# Side-chain substitutions in a minibinder against a YdhG-like protein

The target was a YdhG-like domain-containing protein from Bacteroidota.

Target sequence: MNYNKKITDYISKATDEQVALLEELRKLVHTSVENVKEELKWKMPVFNNGKDFAYLRFAKKHVTLGFYNIDRLSDPNNLLEGEGNTLRHVKINSLGENLKKQISQWLKEIT

Starting minibinder sequence: EKLFELFPELKGMSIKDIIRFLVDSYPEDPQEAVDLLLSLKNQGISFKDIILEFKKMFKSGVKSNNLDFMYNELKDKAKEDPDFKKIIDEV

A model of the two together, with the target as the first chain:
């Protein structure tokens, strides 16, 4: 996994519980998508495989995983949030197996 | 107050032009742009009109990751204020 220290430093600023969740999501991105590069953009982690495809951030009460280039993204269970023509995101408090599978599927759909 | 203190030249500009200025001026820090947009309530600018302008830009087909991020963050931060949350639910 090609981890960038700037992203590790960003994640380290979250609470211990959120650190675990953020690192689990970071790993899921790298295991779901090939050739992932990490950049700090918008003061947050952005993942790139030749194009920016996802972002990861934390807030006080949740973690957010966002997806760029949403034309191919399917959401039959209406889990994605956001408006606009290019981005959607999911707010995450805990990562169960069903959500983990859904996120992996979304990551594969947009890449 | 804060936005027009930092950028007095924006005073009197349209909401659309203010949004475009912030998108262009904060490409690496959209969270700061959101905070500046929220400060407009102190200048008598309608939060509803700000939200409606974003929706007009989406409807016209604007494709900007920064614009989408700013709007979605603006909505999330505004839900913490009951007056703003009510406006978001109406539109």
């Amino acid at each position: 996994m090609n981890y960038n220290k700037k992203i590790t430093d960003y994640i380290s600023k979250a609470t211990d519980e959120q650190v675990a969740l953020l690192e689990e999501l970071r790993k899921l991105v790298h295991t779901s998508v090939e050739n992932v590069k990490e950049e700090l953009k918008w003061k947050m982690p952005v993942f790139n495989n030749g194009k920016d495809f996802a972002y990861l951030r934390f807030a006080k009460k949740h973690v957010t995983l966002g997806f760029y280039n949403i034309d191919r993204l399917s959401d039959p269970n209406n889990l994605l949030e956001g408006e606009g023509n290019t981005l959607r995101h999911v707010k995450i408090n805990s990562l169960g197996e069903n959500l983990k599978k859904q996120i992996s599927q979304w990551l594969k759909e947009i890449t | 107050e804060k936005l027009f203190e930092l950028f007095p030249e924006l005073k009197g500009m349209s909401i659309k032009d203010i949004i475009r200025f912030l998108v262009d001026s904060y490409p690496e820090d959209p969270q700061e742009a959101v905070d500046l947009l929220l400060s407009l309530k102190n200048q008598g600018i309608s939060f509803k009109d700000i939200i409606l302008e974003f929706k007009k830009m989406f409807k016209s087909g604007v494709k900007s990751n920064n614009l989408d991020f700013m709007y979605n963050e603006l909505k999330d931060k505004a839900k913490e204020d009951p007056d703003f949350k009510k406006i978001i639910d109406e539109v």

All structures and effects on binding described here were computed, not measured in the laboratory.

## Step 1. F58D, F69Y and E73R

With F58D, F69Y and E73R together, the binder was predicted to bind far more weakly, and the starting sequence remained the parent. No reliable pose emerged. In the parent, Phe58 had rested against the target's Glu83 and Gly84, Phe69 had lain against Trp42, Met44, Tyr55 and Arg57, and Glu73 had formed a salt bridge with Arg57. Burial of a charge, an added hydroxyl or repulsion between arginines could each have contributed.

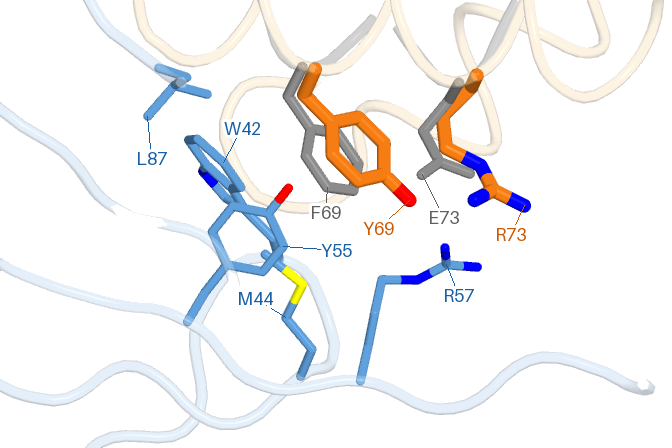
F69Y and E73R laid onto the parent's pose near target Trp42, Met44, Tyr55, Arg57 and Leu87, with old side chains gray, new ones orange and target residues blue. Dashes in these pictures mark polar contacts in a single prediction; the discussion ignores those that don't recur across predictions.

## Step 2. K79E

The substitution K79E was predicted to improve binding and was carried forward. Neither lysine nor glutamate at this site in the binder's fourth helix touched the target consistently, so direct contacts did not explain the gain. A longer-range attraction to the target's basic residues was one possibility.

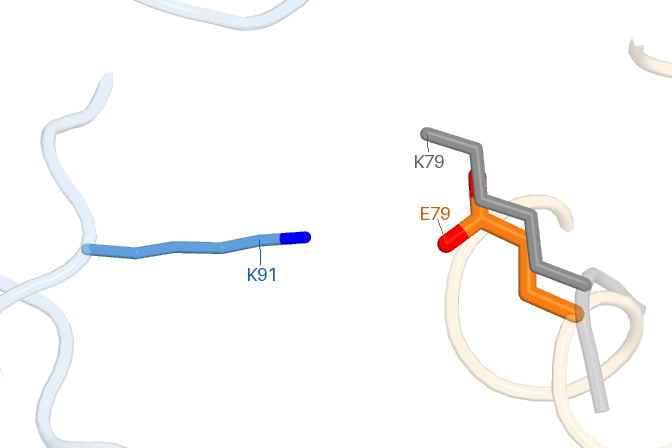
K79E, shown with target Lys91.

## Step 3. Y26N

Predicted affinity fell with Y26N, which was discarded. Tyr26, in a binder loop, had no stable contact, whereas asparagine formed a hydrogen bond to the target's Trp42. However, the binder's Gln31 lost its hydrogen bond to the Trp42 backbone, and Asn65 no longer lay against that residue. The new bond apparently cost more in its surroundings than it supplied.

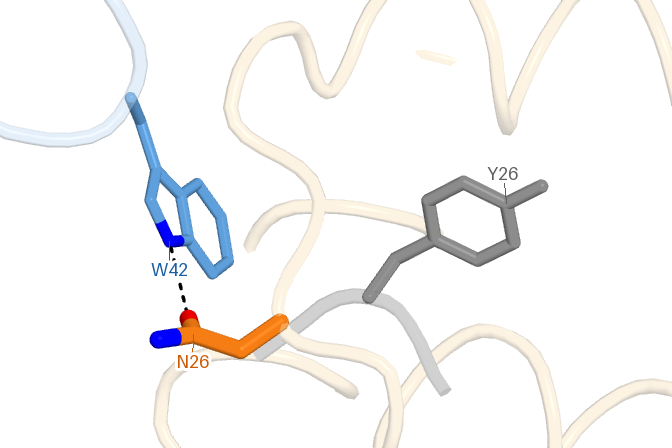
Y26N, shown with target Trp42.

## Step 4. L22F and Q31M

The pair L22F and Q31M left predicted affinity about the same, and the parent sequence was retained. Position 22, in the first helix, stayed out of steady contact. In the second helix, Met31 gave up glutamine's hydrogen bond to the target's Trp42 backbone and only grazed Arg57, suggesting that this bond was dispensable.

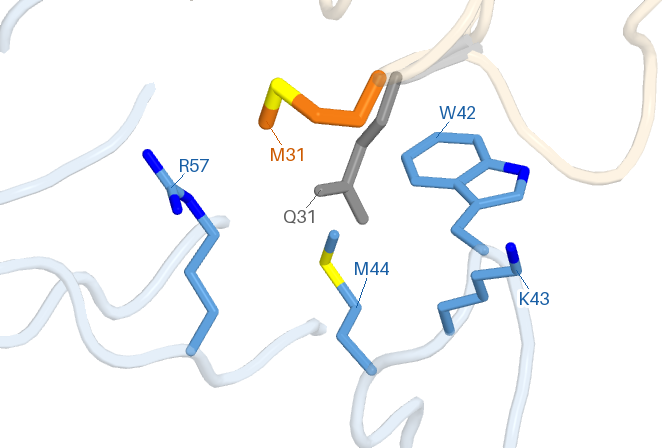
Q31M beside target Trp42, Lys43, Met44 and Arg57.

## Step 5. K55E and F58V

Combining K55E and F58V in the third helix was predicted to impair binding severely, and neither was kept. Lys55 had formed a salt bridge with the target's Glu83, a partner that glutamate would tend to repel. Val58 preserved the backbone hydrogen bond to the target's Asn85 and the contact with Gly84, but did not reach Glu83. The binder's Tyr71 also lost a hydrogen bond to Glu83, so weakened recognition of this target loop was a likely cause.

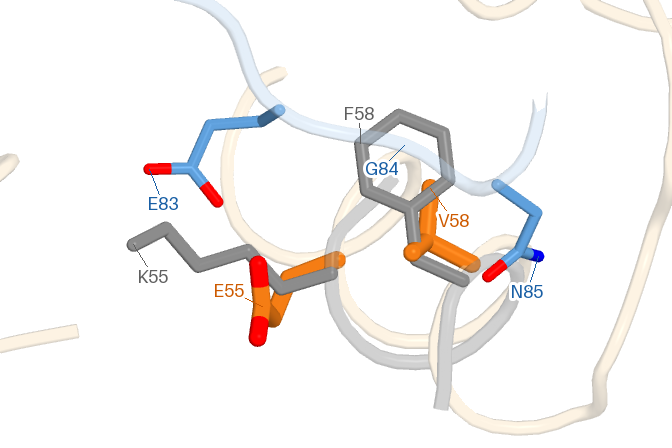
K55E and F58V near target Glu83, Gly84 and Asn85.

## Step 6. E28D and F58H

The variant carrying E28D and F58H was predicted to bind worse and was set aside. Loop residue 28 only brushed the target around Trp42 in either form. His58, like valine, retained the contacts with the target's Gly84 and Asn85 but not Glu83. A smaller, more polar ring may have covered this loop less well, although its effect was not isolated.

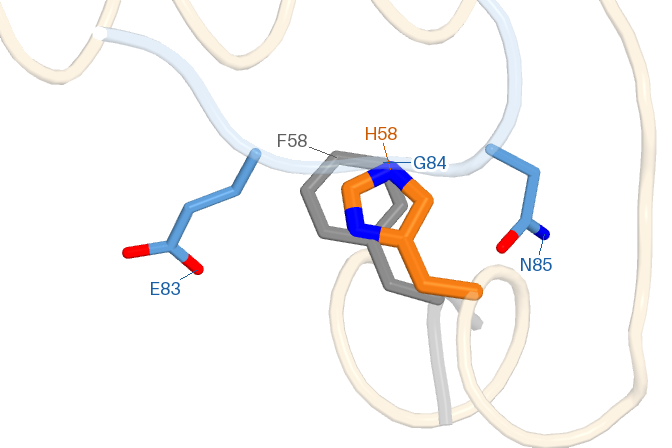
F58H beside target Glu83, Gly84 and Asn85.

## Step 7. E73A

On its own, E73A lowered predicted affinity, so glutamate stayed. Alanine removed the salt bridge from the fourth helix to Arg57, on a target strand, and offered no contact in exchange. This pointed to a useful role for a negative charge at position 73.

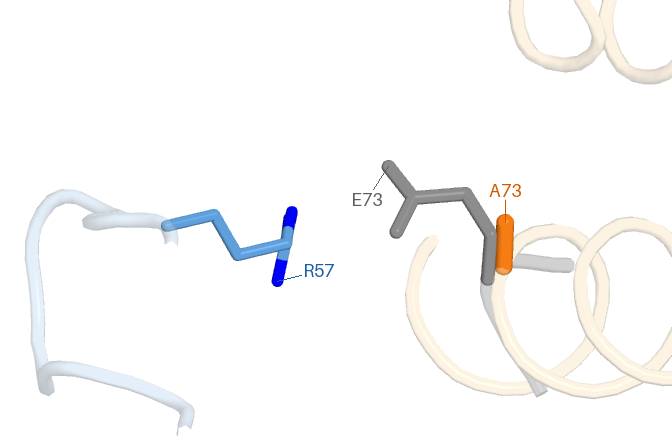
E73A, shown with target Arg57.

## Step 8. Q31F, K55Q and E73D

Introducing Q31F, K55Q and E73D gave a design predicted to bind more tightly, and it became the parent sequence. Phe31 exchanged a hydrogen bond to the target's Trp42 backbone for packing against Lys43, Met44 and Arg57, whose long side chains offer nonpolar surface to a ring. Gln55 held the target's Glu83 through a hydrogen bond in place of a salt bridge. The shorter Asp73 still paired with Arg57, and the binder's Asp76 now did so too. The added packing was a plausible source of the gain, but no substitution could be credited alone.

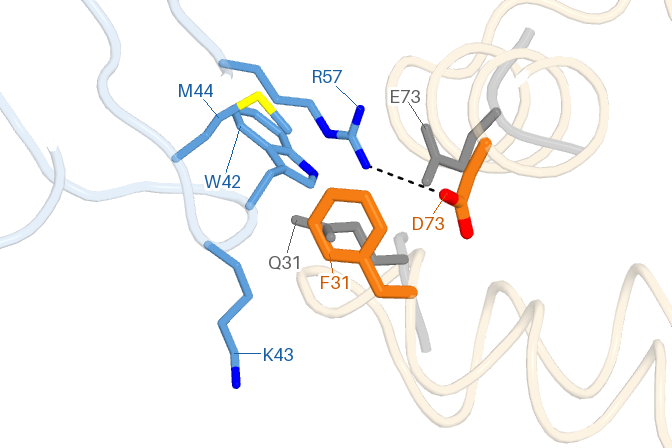
Q31F and E73D near target Trp42, Lys43, Met44 and Arg57.

## Step 9. E28M, K63H and D76T

When E28M, K63H and D76T were made together, predicted affinity fell sharply, and all were dropped. Met28 made no lasting contact, while His63, in a binder loop, touched the target's Asn85 as well as Thr86. Thr76 replaced aspartate's salt bridges to the target's Arg57 and Lys91 with a hydrogen bond to Lys91. Lost charge pairing probably mattered, though binder contacts with Lys43 and Glu83 also disappeared.

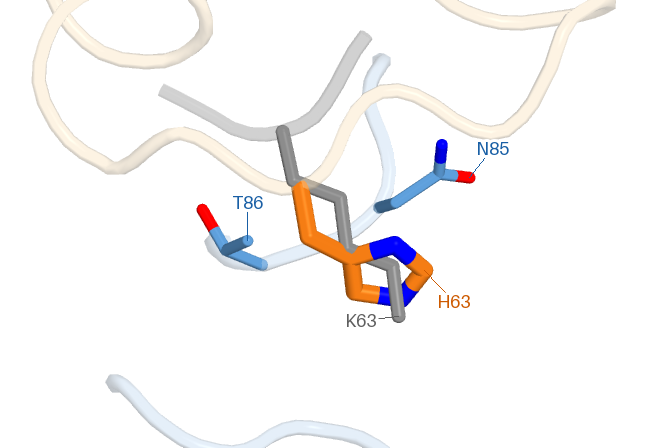
K63H beside target Asn85 and Thr86.

## Step 10. P27K and D73N

The substitutions P27K and D73N were predicted to weaken binding and were not adopted. Loop residue 27 kept its hydrogen bond to the target's Trp42, made through the binder backbone. Asn73, similar to aspartate in size but neutral, lost the salt bridge and scarcely met Arg57. As with alanine, the missing charge offered a reasonable explanation.

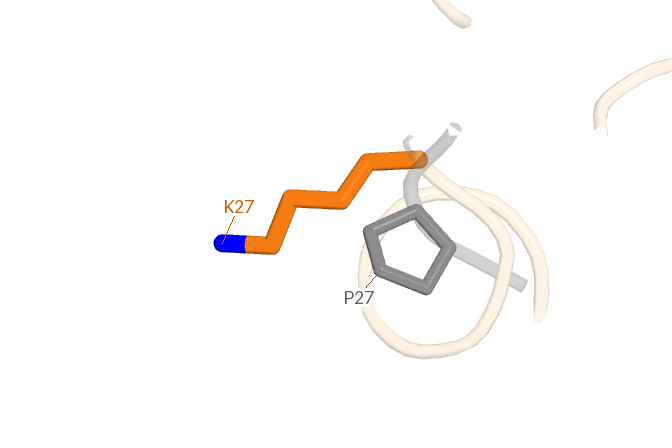
P27K, with no target residue close enough to be drawn.

## Step 11. F31M, M57L and F58L

With F31M, M57L and F58L, the design was predicted to bind worse, leaving the parent sequence in place. Met31 touched the target's Met44 but missed Lys43 and Arg57, consistent with a flexible chain covering less surface than a ring. In the third helix, Leu57 lost methionine's marginal contact with the target's Asn85, while Leu58 maintained the contacts of phenylalanine. Elsewhere, the binder's Gln55 released Glu83 and its Asp76 released Arg57.

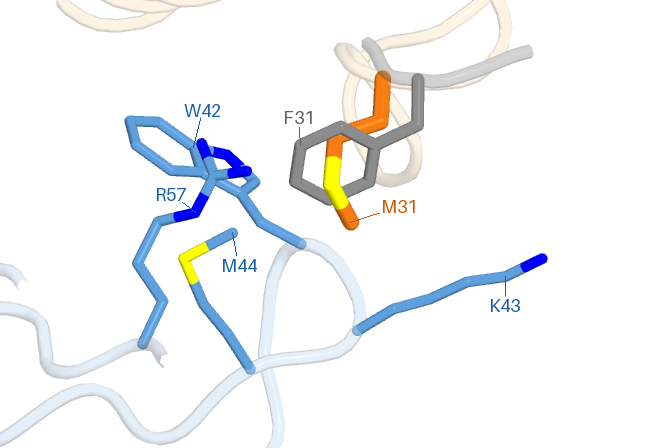
F31M beside target Trp42, Lys43, Met44 and Arg57.

## Step 12. A33M

A33M was predicted to impair binding, and alanine was retained. Neither residue at this second-helix position engaged the target steadily. The binder's Phe31 lost contact with Lys43 while its Asn66 gained a hydrogen bond to Trp42, so any effect seemed indirect and its cause remained unclear.

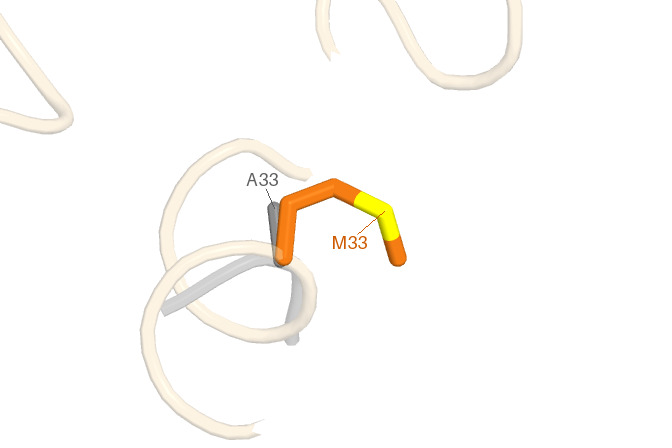
A33M, with no target residue close enough to be drawn.

## Step 13. P27E, E28K and K75R

After P27E, E28K and K75R, predicted affinity was essentially unchanged, and the parent sequence stood. Glu27 preserved the backbone hydrogen bond to the target's Trp42, Lys28 remained peripheral, and Arg75 took over lysine's salt bridge to Glu83. Binder contacts from Phe31 to Lys43 and from Asp76 to Arg57 lapsed without an evident net penalty.

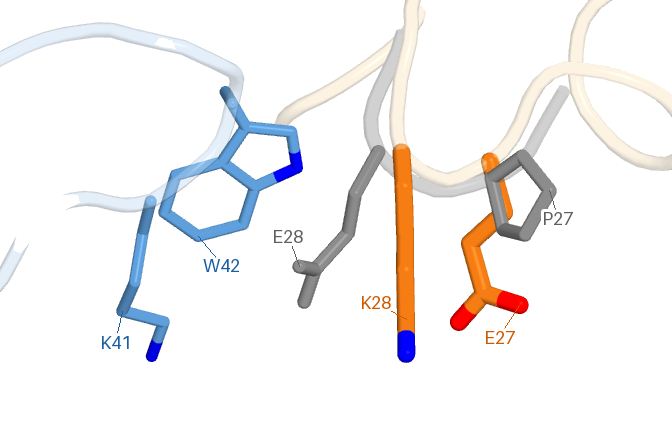
P27E and E28K near target Lys41 and Trp42.

## Step 14. F58L

Tested alone, F58L was predicted to bind more weakly, and it was not kept. Leucine retained the contacts with the target's Gly84 and Asn85, but this time lost Glu83, as did the binder's Gln55. Nonpolar character was apparently insufficient here, and the broad, flat phenyl ring seemed to fit the loop better.

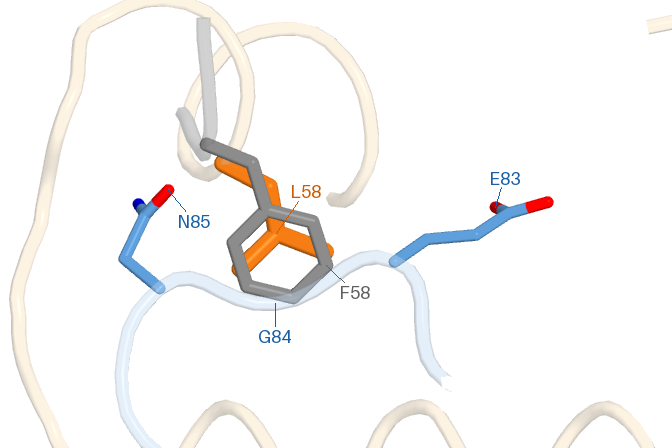
F58L beside target Glu83, Gly84 and Asn85.

## Step 15. Q55K and N72S

Predicted affinity rose with Q55K and N72S, and both were carried forward. Lys55 restored the salt bridge to the target's Glu83. In the fourth helix, Asn72 had pressed against the target's His89, whereas the smaller serine only skimmed His89 and Arg57. The binder also gained hydrogen bonds from Asn66 to Trp42 and from Asp76 to His62. The restored charge, extra room for the helix to settle, or both could have been responsible.

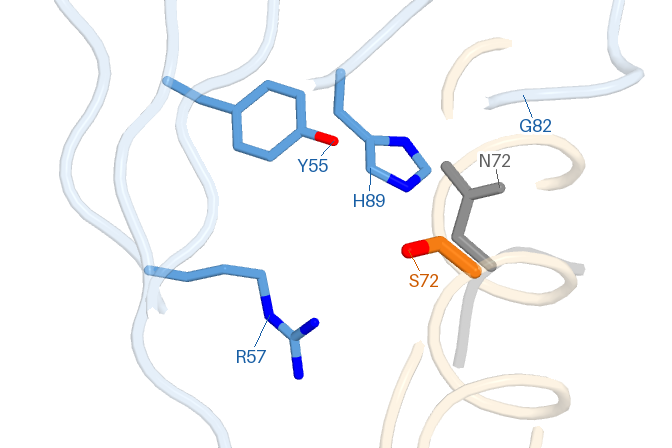
N72S among target Tyr55, Arg57, Gly82 and His89.

## Step 16. F58W and E80Q

Together, F58W and E80Q were predicted to make binding much worse, and neither was adopted. The variant had no dependable pose. Tryptophan may have been too bulky for phenylalanine's place against the target's Glu83 and Gly84, but glutamine also removed a charge from the binder's Glu80, which had lain against the target's Lys60.

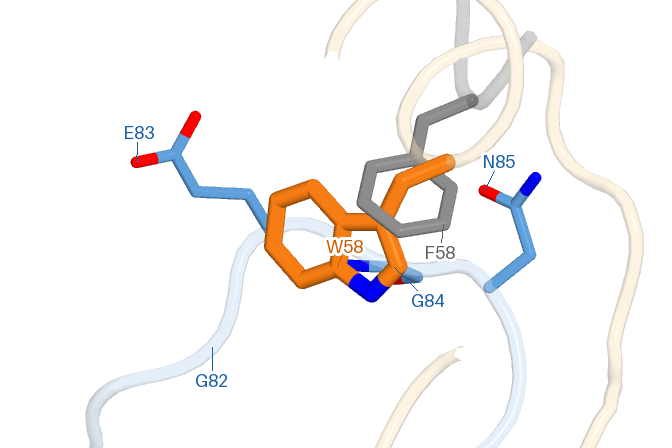
F58W laid onto the parent's pose near target Gly82, Glu83, Gly84 and Asn85.

## What the target favored

The best design came from step 15 and differed from the start by Q31F, N72S, E73D and K79E. It was predicted to bind far more tightly than the starting sequence, with a confidently modelled interface.

Final sequence: EKLFELFPELKGMSIKDIIRFLVDSYPEDPFEAVDLLLSLKNQGISFKDIILEFKKMFKSGVKSNNLDFMYSDLKDKAEEDPDFKKIIDEV

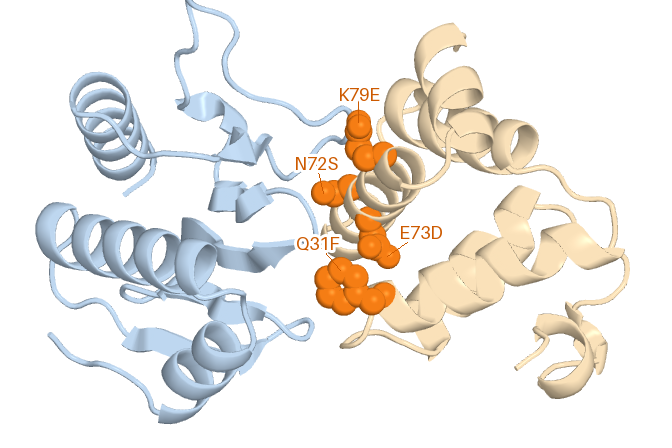
The final complex, with the target pale blue, the binder pale orange and side chains that differ from the start as orange spheres.

At the target's Glu83–Leu87 loop, the predictions favored phenylalanine at binder position 58, where every variant with a replacement fared worse. Lys55, Tyr71 and Lys75 engaged the target's Glu83. A basic side chain suited positions 55 and 75, although glutamine was accommodated at 55. The binder's Asp68, never varied, hydrogen-bonded to the backbone of Asn85, Thr86 and Leu87.

Around the target's Trp42, Lys43 and Met44, the preferred designs carried aromatic rings at binder positions 31 and 69, while position 27 bonded through its backbone and accepted different side chains. Toward the target's basic Arg57 and Lys91, the predictions favored an acidic fourth helix, with Asp76 bridging both and a small serine at 72. Acidic residues were also preferred at 73 and 79, although neither was among the final model's steady contacts.

The changes to avoid, on these predictions, were replacing Phe58, placing an acid at 55, removing the negative charge at 73 or 76, and introducing Asn26 or Met33. Several of these preferences rested on combined substitutions, and the clearest single-site evidence at the interface concerned the ring at 58 and the charge at 73.